Target, ribose 5-phosphate isomerase B from Heterotrichida (possibly one domain of it): MDKPRIVFASDHAGFQYKSILSLFLESKGYTILDVGCTSAEPTDFPIYAKLGCEKIINKEAELGVFICGSGIGISIAANRYNGIRCAVCHDYFTATNCRLKDHANVIALGERVLGIEVAKQMVEAFVATVCNMENPDYGRRAAMIDSIMDNE

Starting binder, a 94-residue minibinder: DDDDDDDDEERFRRLARIALRLLRYLQRLAEESGEGGDSEEFEEFIDVQMERFEDALLSGDLDEIEDIIRDLAEYLFENSGDDDDLIELFEEAR

Predicted starting complex, target first:
């Protein structure tokens, strides 16, 4: 079974966790695309949410791990993009459940919120969990989410 | 002085980016090599440096990041034999 390709994105507040977590997943055999940020000055998370989301929309990656200080801002930005279902997660349960039931394709993490060992468990669980396709309600709701802007 | 602290923090993040790119490069080389006893020593070297890097990042240890970069660069020059790949990598890290 081919492993998914994972795009990583962060602002400056998520840079350290992006660095650690991307190396961690790469050591587990995942292909990593890192769209930034640079490590210099404080940066704006919507820039990197856009770059990360584009990799998924363009089929260059299947899943994303997006990181900022709280995980909230980058998730708000990511969810403006059609075809992105970004979940801000806090533990192993939310990291697996967002895949199983909500069919999330992006996990958002807060570097200020999570310890690094919890974050490692979460991202590994997220990328390894397959969406539950046996319950048809889950896929149907994901499709409703994807089409929200189609029928204002 | 706040200015001195900001300069050290910026330097730390720049050097961390360089170390990260070197570690990614080494991981790709290990995956491409893939086999044999030399590959196992190489993979263990990488694992050690990744743990050092994580610890240095979490502690904010600038001197350790500098030491990691030096150790990675020395390893690459001794085992790569192709300076062009290393030059390109350092240019991309900038």
């Amino acid at each position: 079974m081919d492993k998914p390709r994972i795009v990583f994105a962060s602002d400056h507040a998520g840079f350290q966790y992006k660095s650690i977590l991307s190396l961690f997943l790469e050591s587990k055999g995942y292909t990593i695309l890192d769209v930034g940020c640079t490590s210099a000055e404080p940066t704006d998370f919507p820039i990197y949410a856009k770059l990360g989301c584009e990799k998924i929309i363009n089929k260059e990656a299947e899943l994303g791990v997006f990181i900022c200080g709280s995980g909230i801002g980058i998730s708000i930005a990511a969810n403006r993009y059609n075809g992105i279902r970004c979940a801000v997660c806090h533990d192993y349960f939310t990291a697996t459940n967002c895949r199983l039931k909500d069919h999330a394709n992006v996990i958002a993490l807060g570097e200020r919120v999570l310890g690094i060992e919890v974050a490692k468990q979460m991202v590994e669980a997220f990328v390894a969990t397959v969406c539950n396709m046996e319950n048809p309600d889950y896929g149907r709701r994901a499709a409703m989410i994807d089409s929200i802007m189609d029928n204002e | 002085d706040d200015d001195d602290d900001d300069d050290d923090e910026e330097r730390f993040r720049r050097l961390a980016r360089i170390a990260l790119r070197l570690l990614r490069y080494l991981q790709r080389l290990a995956e491409e090599s893939g086999e044999g006893g030399d590959s196992e020593e190489f993979e263990e070297f990488i694992d050690v440096q990744m743990e050092r890097f994580e610890d240095a990042l979490l502690s904010g240890d600038l001197d350790e990041i500098e030491d990691i970069i030096r150790d990675l660069a020395e390893y690459l020059f001794e085992n790569s034999g192709d300076d062009d790949d290393l030059i390109e990598l350092f240019e991309e890290a900038r």

The site centres on a helical stretch of the target from His12 to Ser27. Around it lie Ile32 and Asp34 on a strand, the loop from Cys37 to Ala40, and Ile116, Glu117 and Lys120 on another helix. The binder faces it with its first and second helices, and every mutation is made in the binder. All structures and binding effects here come from computation, not measurement.

The predicted binding outcome for Gln27→Ile, compared with the starting design, is a large gain. On the first helix, Gln27 packs against target Glu26; isoleucine keeps that contact and adds target Ser27. A branched nonpolar side chain probably fits this end of the target helix better than an amide that costs energy to strip of water. This mutant becomes the running best.

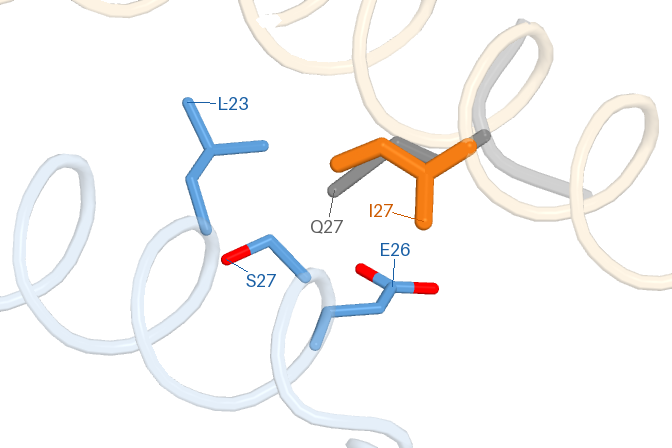
Gln27→Ile beside target Leu23, Glu26 and Ser27, with the old side chain gray, the new one orange and target residues blue. Each close-up shows one of several predicted models, with close polar atoms joined by dashes; the discussion ignores those that don't recur across predictions.

Mutant Leu57→Val registers as flat in predicted affinity. Valine, on the second helix, keeps leucine's packing on target Ile20 and its backbone hydrogen bond to target Gln16, and also packs on Gln16. The smaller side chain seems sufficient, but Leu57 stays.

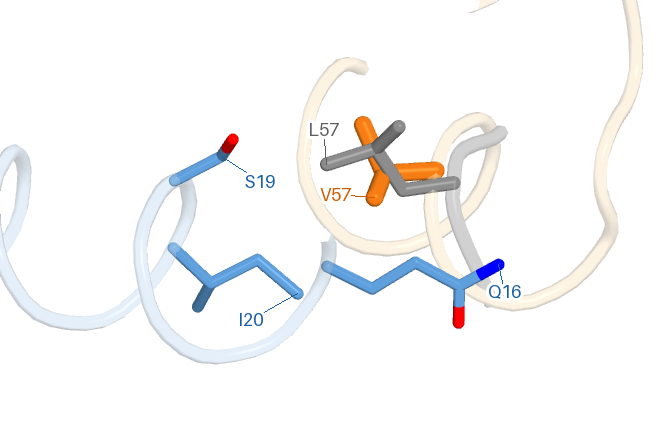
Leu57→Val with target Gln16, Ser19 and Ile20.

When Leu20→Lys is introduced into the running best, predicted binding holds steady. This first-helix position gives up packing on target Leu23 and comes near the like-charged target Lys18, but gains a hydrogen bond to target Ser22 and a salt bridge to target Asp34. Binder Arg24 loses those same two bonds, so the exchange may simply cancel out. Leu20 is kept.

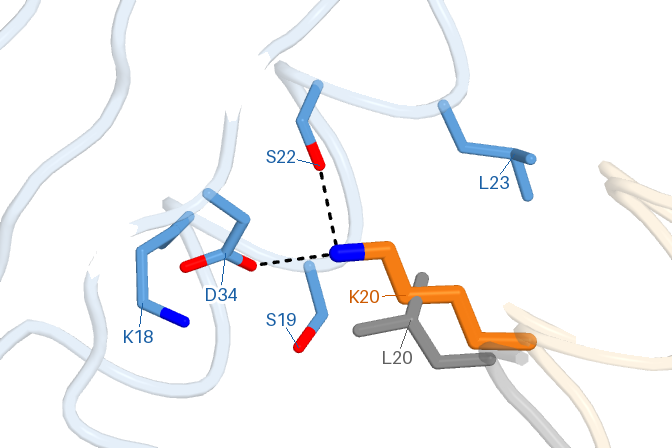
Leu20→Lys with target Lys18, Ser19, Ser22, Leu23 and Asp34.

For Glu31→Ser together with Glu54→Ile, the predicted outcome is a large loss, and both are dropped. Position 31, on the first helix, loses its faint contact with target Glu26 and Gly29. Position 54, on the second, still packs on target Ile20 but loses both a salt bridge to target Lys120 and a like-charge approach to target Glu117. The loss cannot be assigned to either mutation alone.

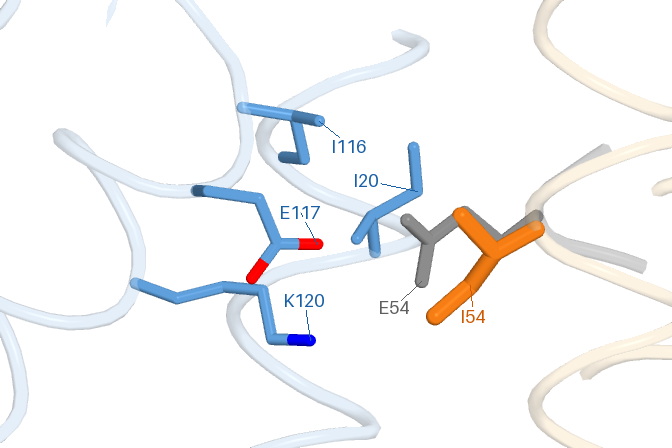
Glu54→Ile with target Ile20, Ile116, Glu117 and Lys120.

Mutant Phe53→Ile comes out down in predicted affinity and is discarded. The phenylalanine ring reaches from the second helix to target Ser19 and Leu23, whereas isoleucine makes no steady target contact. It is probably too short to span the gap.

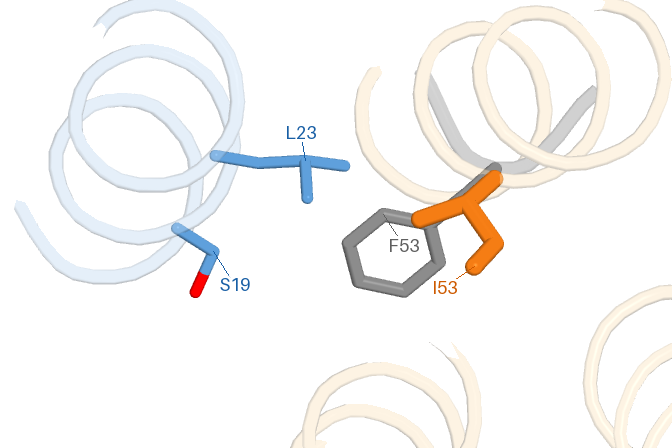
Phe53→Ile with target Ser19 and Leu23.

When Arg13→Tyr enters the running best, predicted binding improves. Arginine at this first-helix position packs only on target Ser39, while tyrosine packs on target His12, Phe15, Thr38 and Ser39. Its flat ring appears to fill the space between the target's helix and loop. Tyr13 is carried forward.

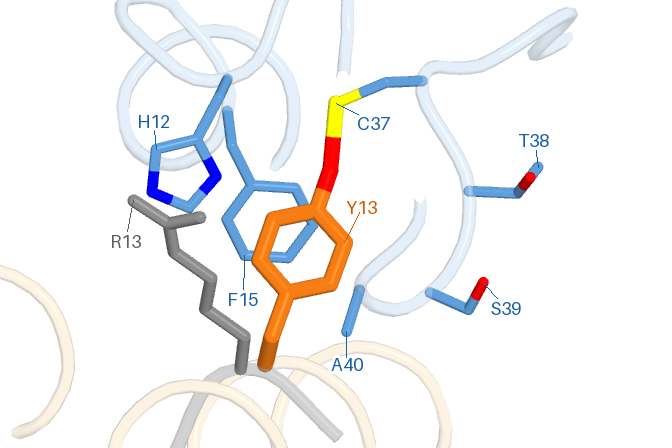
Arg13→Tyr with target His12, Phe15 and the Cys37 to Ala40 loop.

The computed outcome for Arg24→Glu, against the running best, is a large loss. From the first helix, Arg24 hydrogen-bonds to target Ser22 and forms salt bridges with target Glu26 and Asp34. Glutamate forfeits all these bonds and sets a negative charge beside Glu26, so repulsion likely compounds the lost attraction. Arg24 stays.

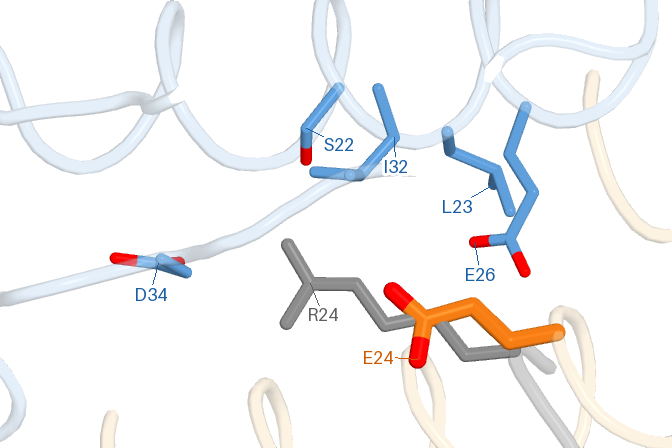
Arg24→Glu with target Ser22, Leu23, Glu26, Ile32 and Asp34.

The double mutant Glu10→Arg and Leu57→Met shows level predicted affinity. Arg10, early in the first helix, reaches target Ala40 where glutamate had no steady contact, and Met57 adds target Phe15 to Gln16 and Ile20. Meanwhile binder Arg24 trades target Ser22 and Asp34 for the backbone of target Ile32, which may offset the extra packing. Neither mutation is kept.

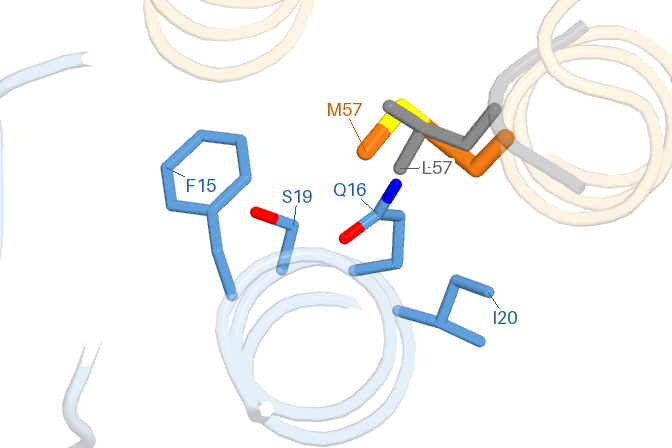
Leu57→Met with target Phe15, Gln16, Ser19 and Ile20.

With Glu54→Ala in the running best, predicted binding is about the same. Alanine still touches target Ile20, shedding both the attraction to target Lys120 and the repulsion from target Glu117, which may roughly balance. Losing that salt bridge is therefore unlikely to explain, by itself, the result for Glu31→Ser with Glu54→Ile. Glu54 remains.

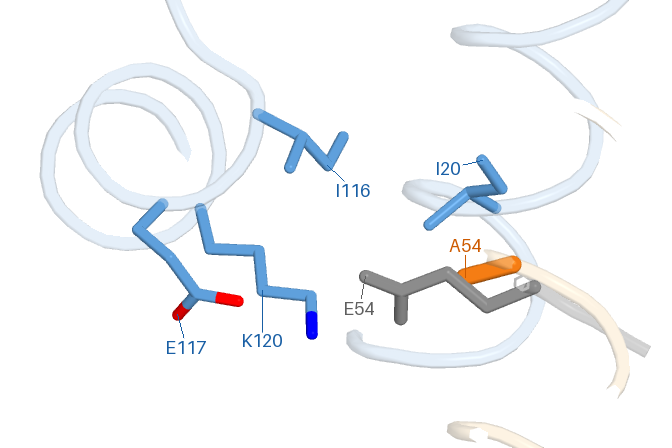
Glu54→Ala with target Ile20, Ile116, Glu117 and Lys120.

The predicted result of Leu23→Met is a wash. Either side chain packs from the binder's first helix onto the target's own Leu23, suggesting that one mid-sized nonpolar residue serves as well as the other. The leucine is retained.

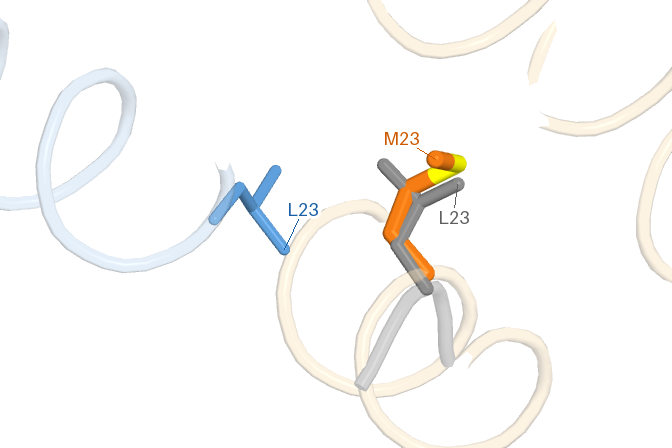
Binder Leu23→Met opposite target Leu23.

Mutant Tyr25→His leaves predicted affinity flat and is not adopted. Although position 25 lies on the first helix, neither ring makes steady contact with the target.

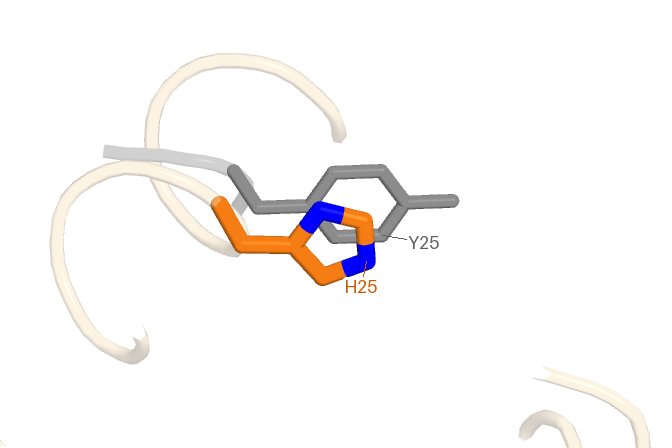
Tyr25→His, with no target residue near enough to draw.

When Phe53→Tyr is introduced, modelled binding holds steady. Tyrosine packs on target Ser19 and Leu23 just as phenylalanine does. Taken with the isoleucine mutant, this suggests that the ring's reach matters and a hydroxyl adds little. Phe53 stays.

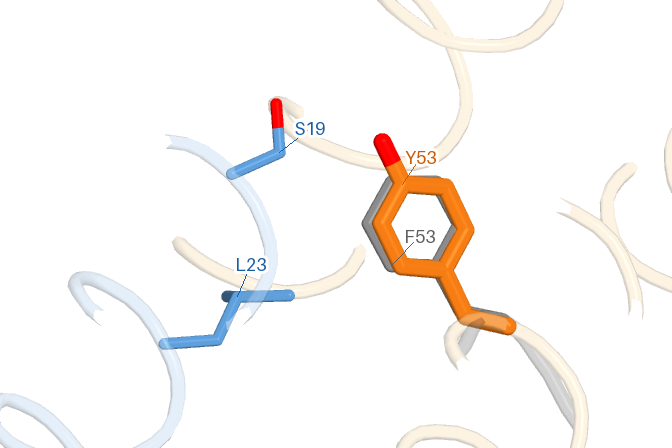
Phe53→Tyr with target Ser19 and Leu23.

For Ala16→Val with Glu31→Arg, the predicted outcome is a gain over the running best. Val16, on the first helix, offers more nonpolar surface to target Phe15, which alanine already touches. Arg31 only grazes target Glu26, Gly29 and Tyr30, but its charge may suit Glu26 better. Elsewhere, binder Glu9, Phe12 and Arg17 pick up target Ala40, Phe15 and the Thr38 backbone respectively, while binder Arg24 lets go of target Asp34. Neither mutation is tested alone, so the credit belongs to the pair, and both are carried forward.

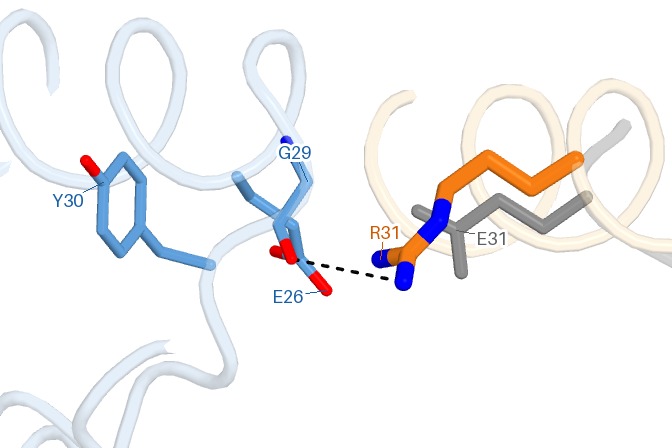
Glu31→Arg with target Glu26, Gly29 and Tyr30.

Mutant Glu32→Ala registers no real change in predicted affinity. This first-helix position has no steady target contact with either side chain, and Glu32 is left in place.

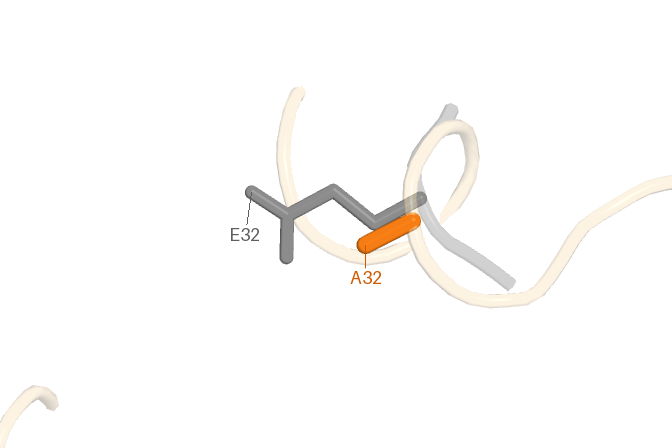
Glu32→Ala, with no target residue within drawing range.

When Leu57→Val is tried on the updated running best, predicted binding again holds steady. Both residues pack on target Gln16 and Ile20, so the extra length of leucine seems unnecessary, though the running best keeps it.

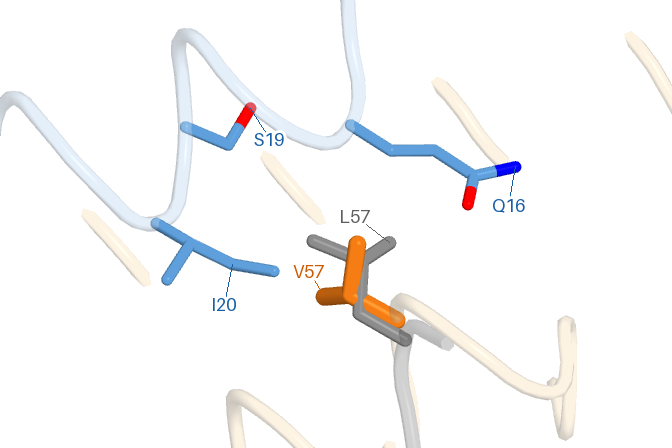
Leu57→Val beside target Gln16, Ser19 and Ile20.

The predicted outcome for Phe53→Arg with Glu54→Lys is a large loss, and the pair is rejected. Beforehand, Phe53 packs on target Leu23, and Glu54 packs on target Ile20 and pairs with target Lys120. The mutant cannot be placed on the target with confidence, so its contacts are unknown. Two positive charges may be unwelcome beside a nonpolar patch and Lys120, but their effects cannot be separated.

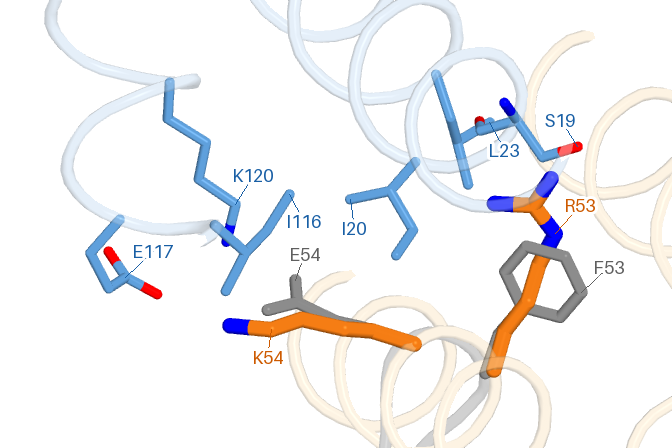
Phe53→Arg and Glu54→Lys laid onto the earlier design's pose, with target Ser19, Ile20, Leu23, Ile116, Glu117 and Lys120.

Mutant Gly60→Lys comes out lower in predicted affinity. The glycine sits in a binder loop without steady target contact, and lysine merely brushes target Gln16. Binder Glu9, Phe12 and Tyr13 lose their packing on target Ala40, Phe15 and Thr38 respectively. The local contact does not explain this; the loop may need glycine's backbone freedom. Gly60 is kept.

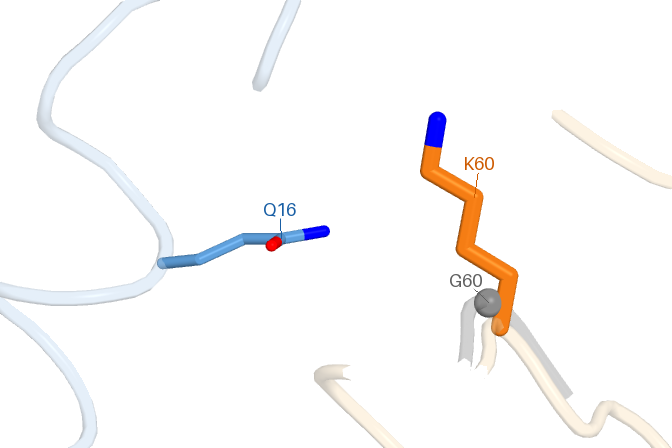
Gly60→Lys near target Gln16.

When Arg28→Lys and Leu57→Met are introduced together, predicted binding stays level. Lys28, on the first helix, loses arginine's salt bridge to target Glu26, while Met57 again extends to target Phe15. The effects may cancel or may both be small, and neither mutation is adopted.

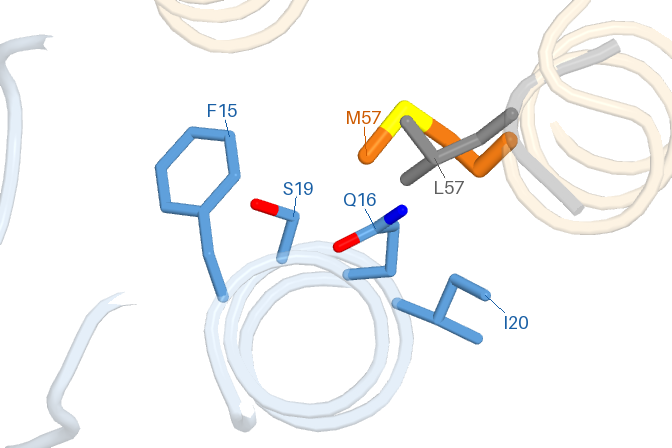
Leu57→Met beside target Phe15, Gln16, Ser19 and Ile20.

The best design overall carries Arg13→Tyr, Ala16→Val, Gln27→Ile and Glu31→Arg. It is predicted to bind far better than the start, with a confidently modelled interface.

Final binder: DDDDDDDDEERFYRLVRIALRLLRYLIRLARESGEGGDSEEFEEFIDVQMERFEDALLSGDLDEIEDIIRDLAEYLFENSGDDDDLIELFEEAR

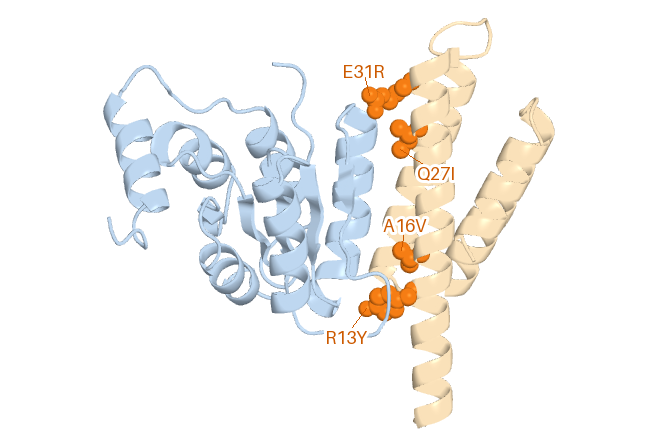
The final complex, with the target pale blue, the binder pale orange and side chains that differ from the start as orange spheres.

Against this target, the predictions favor nonpolar packing along the site's main helix, with positive charge toward its acidic edge. At one end, they favor tyrosine at binder position 13, between target Phe15 and the Thr38 to Ala40 loop, with binder Phe12 and Val16 also on Phe15. At the other, they favor isoleucine at 27, against target Leu23, Glu26 and Ser27. In between, binder Leu20, Leu23, Met50 and Phe53 cover target Leu23, and binder Leu57 and Leu58 cover target Ile20. Position 53 does best with an aromatic ring, while 23 accepts leucine or methionine, 57 accepts leucine or valine, and 20 tolerates lysine. Arginine is favored at 24, facing target Glu26; Val16 and Arg31 are supported only as a pair.

The predictions argue against a negative charge at binder position 24, isoleucine at 53, lysine in place of Gly60, and the combinations Ser31 with Ile54 and Arg53 with Lys54. The salt bridge from binder Glu54 to target Lys120 appears dispensable, and the mutations tried at 25 and 32, which make no steady target contact, bring no predicted benefit.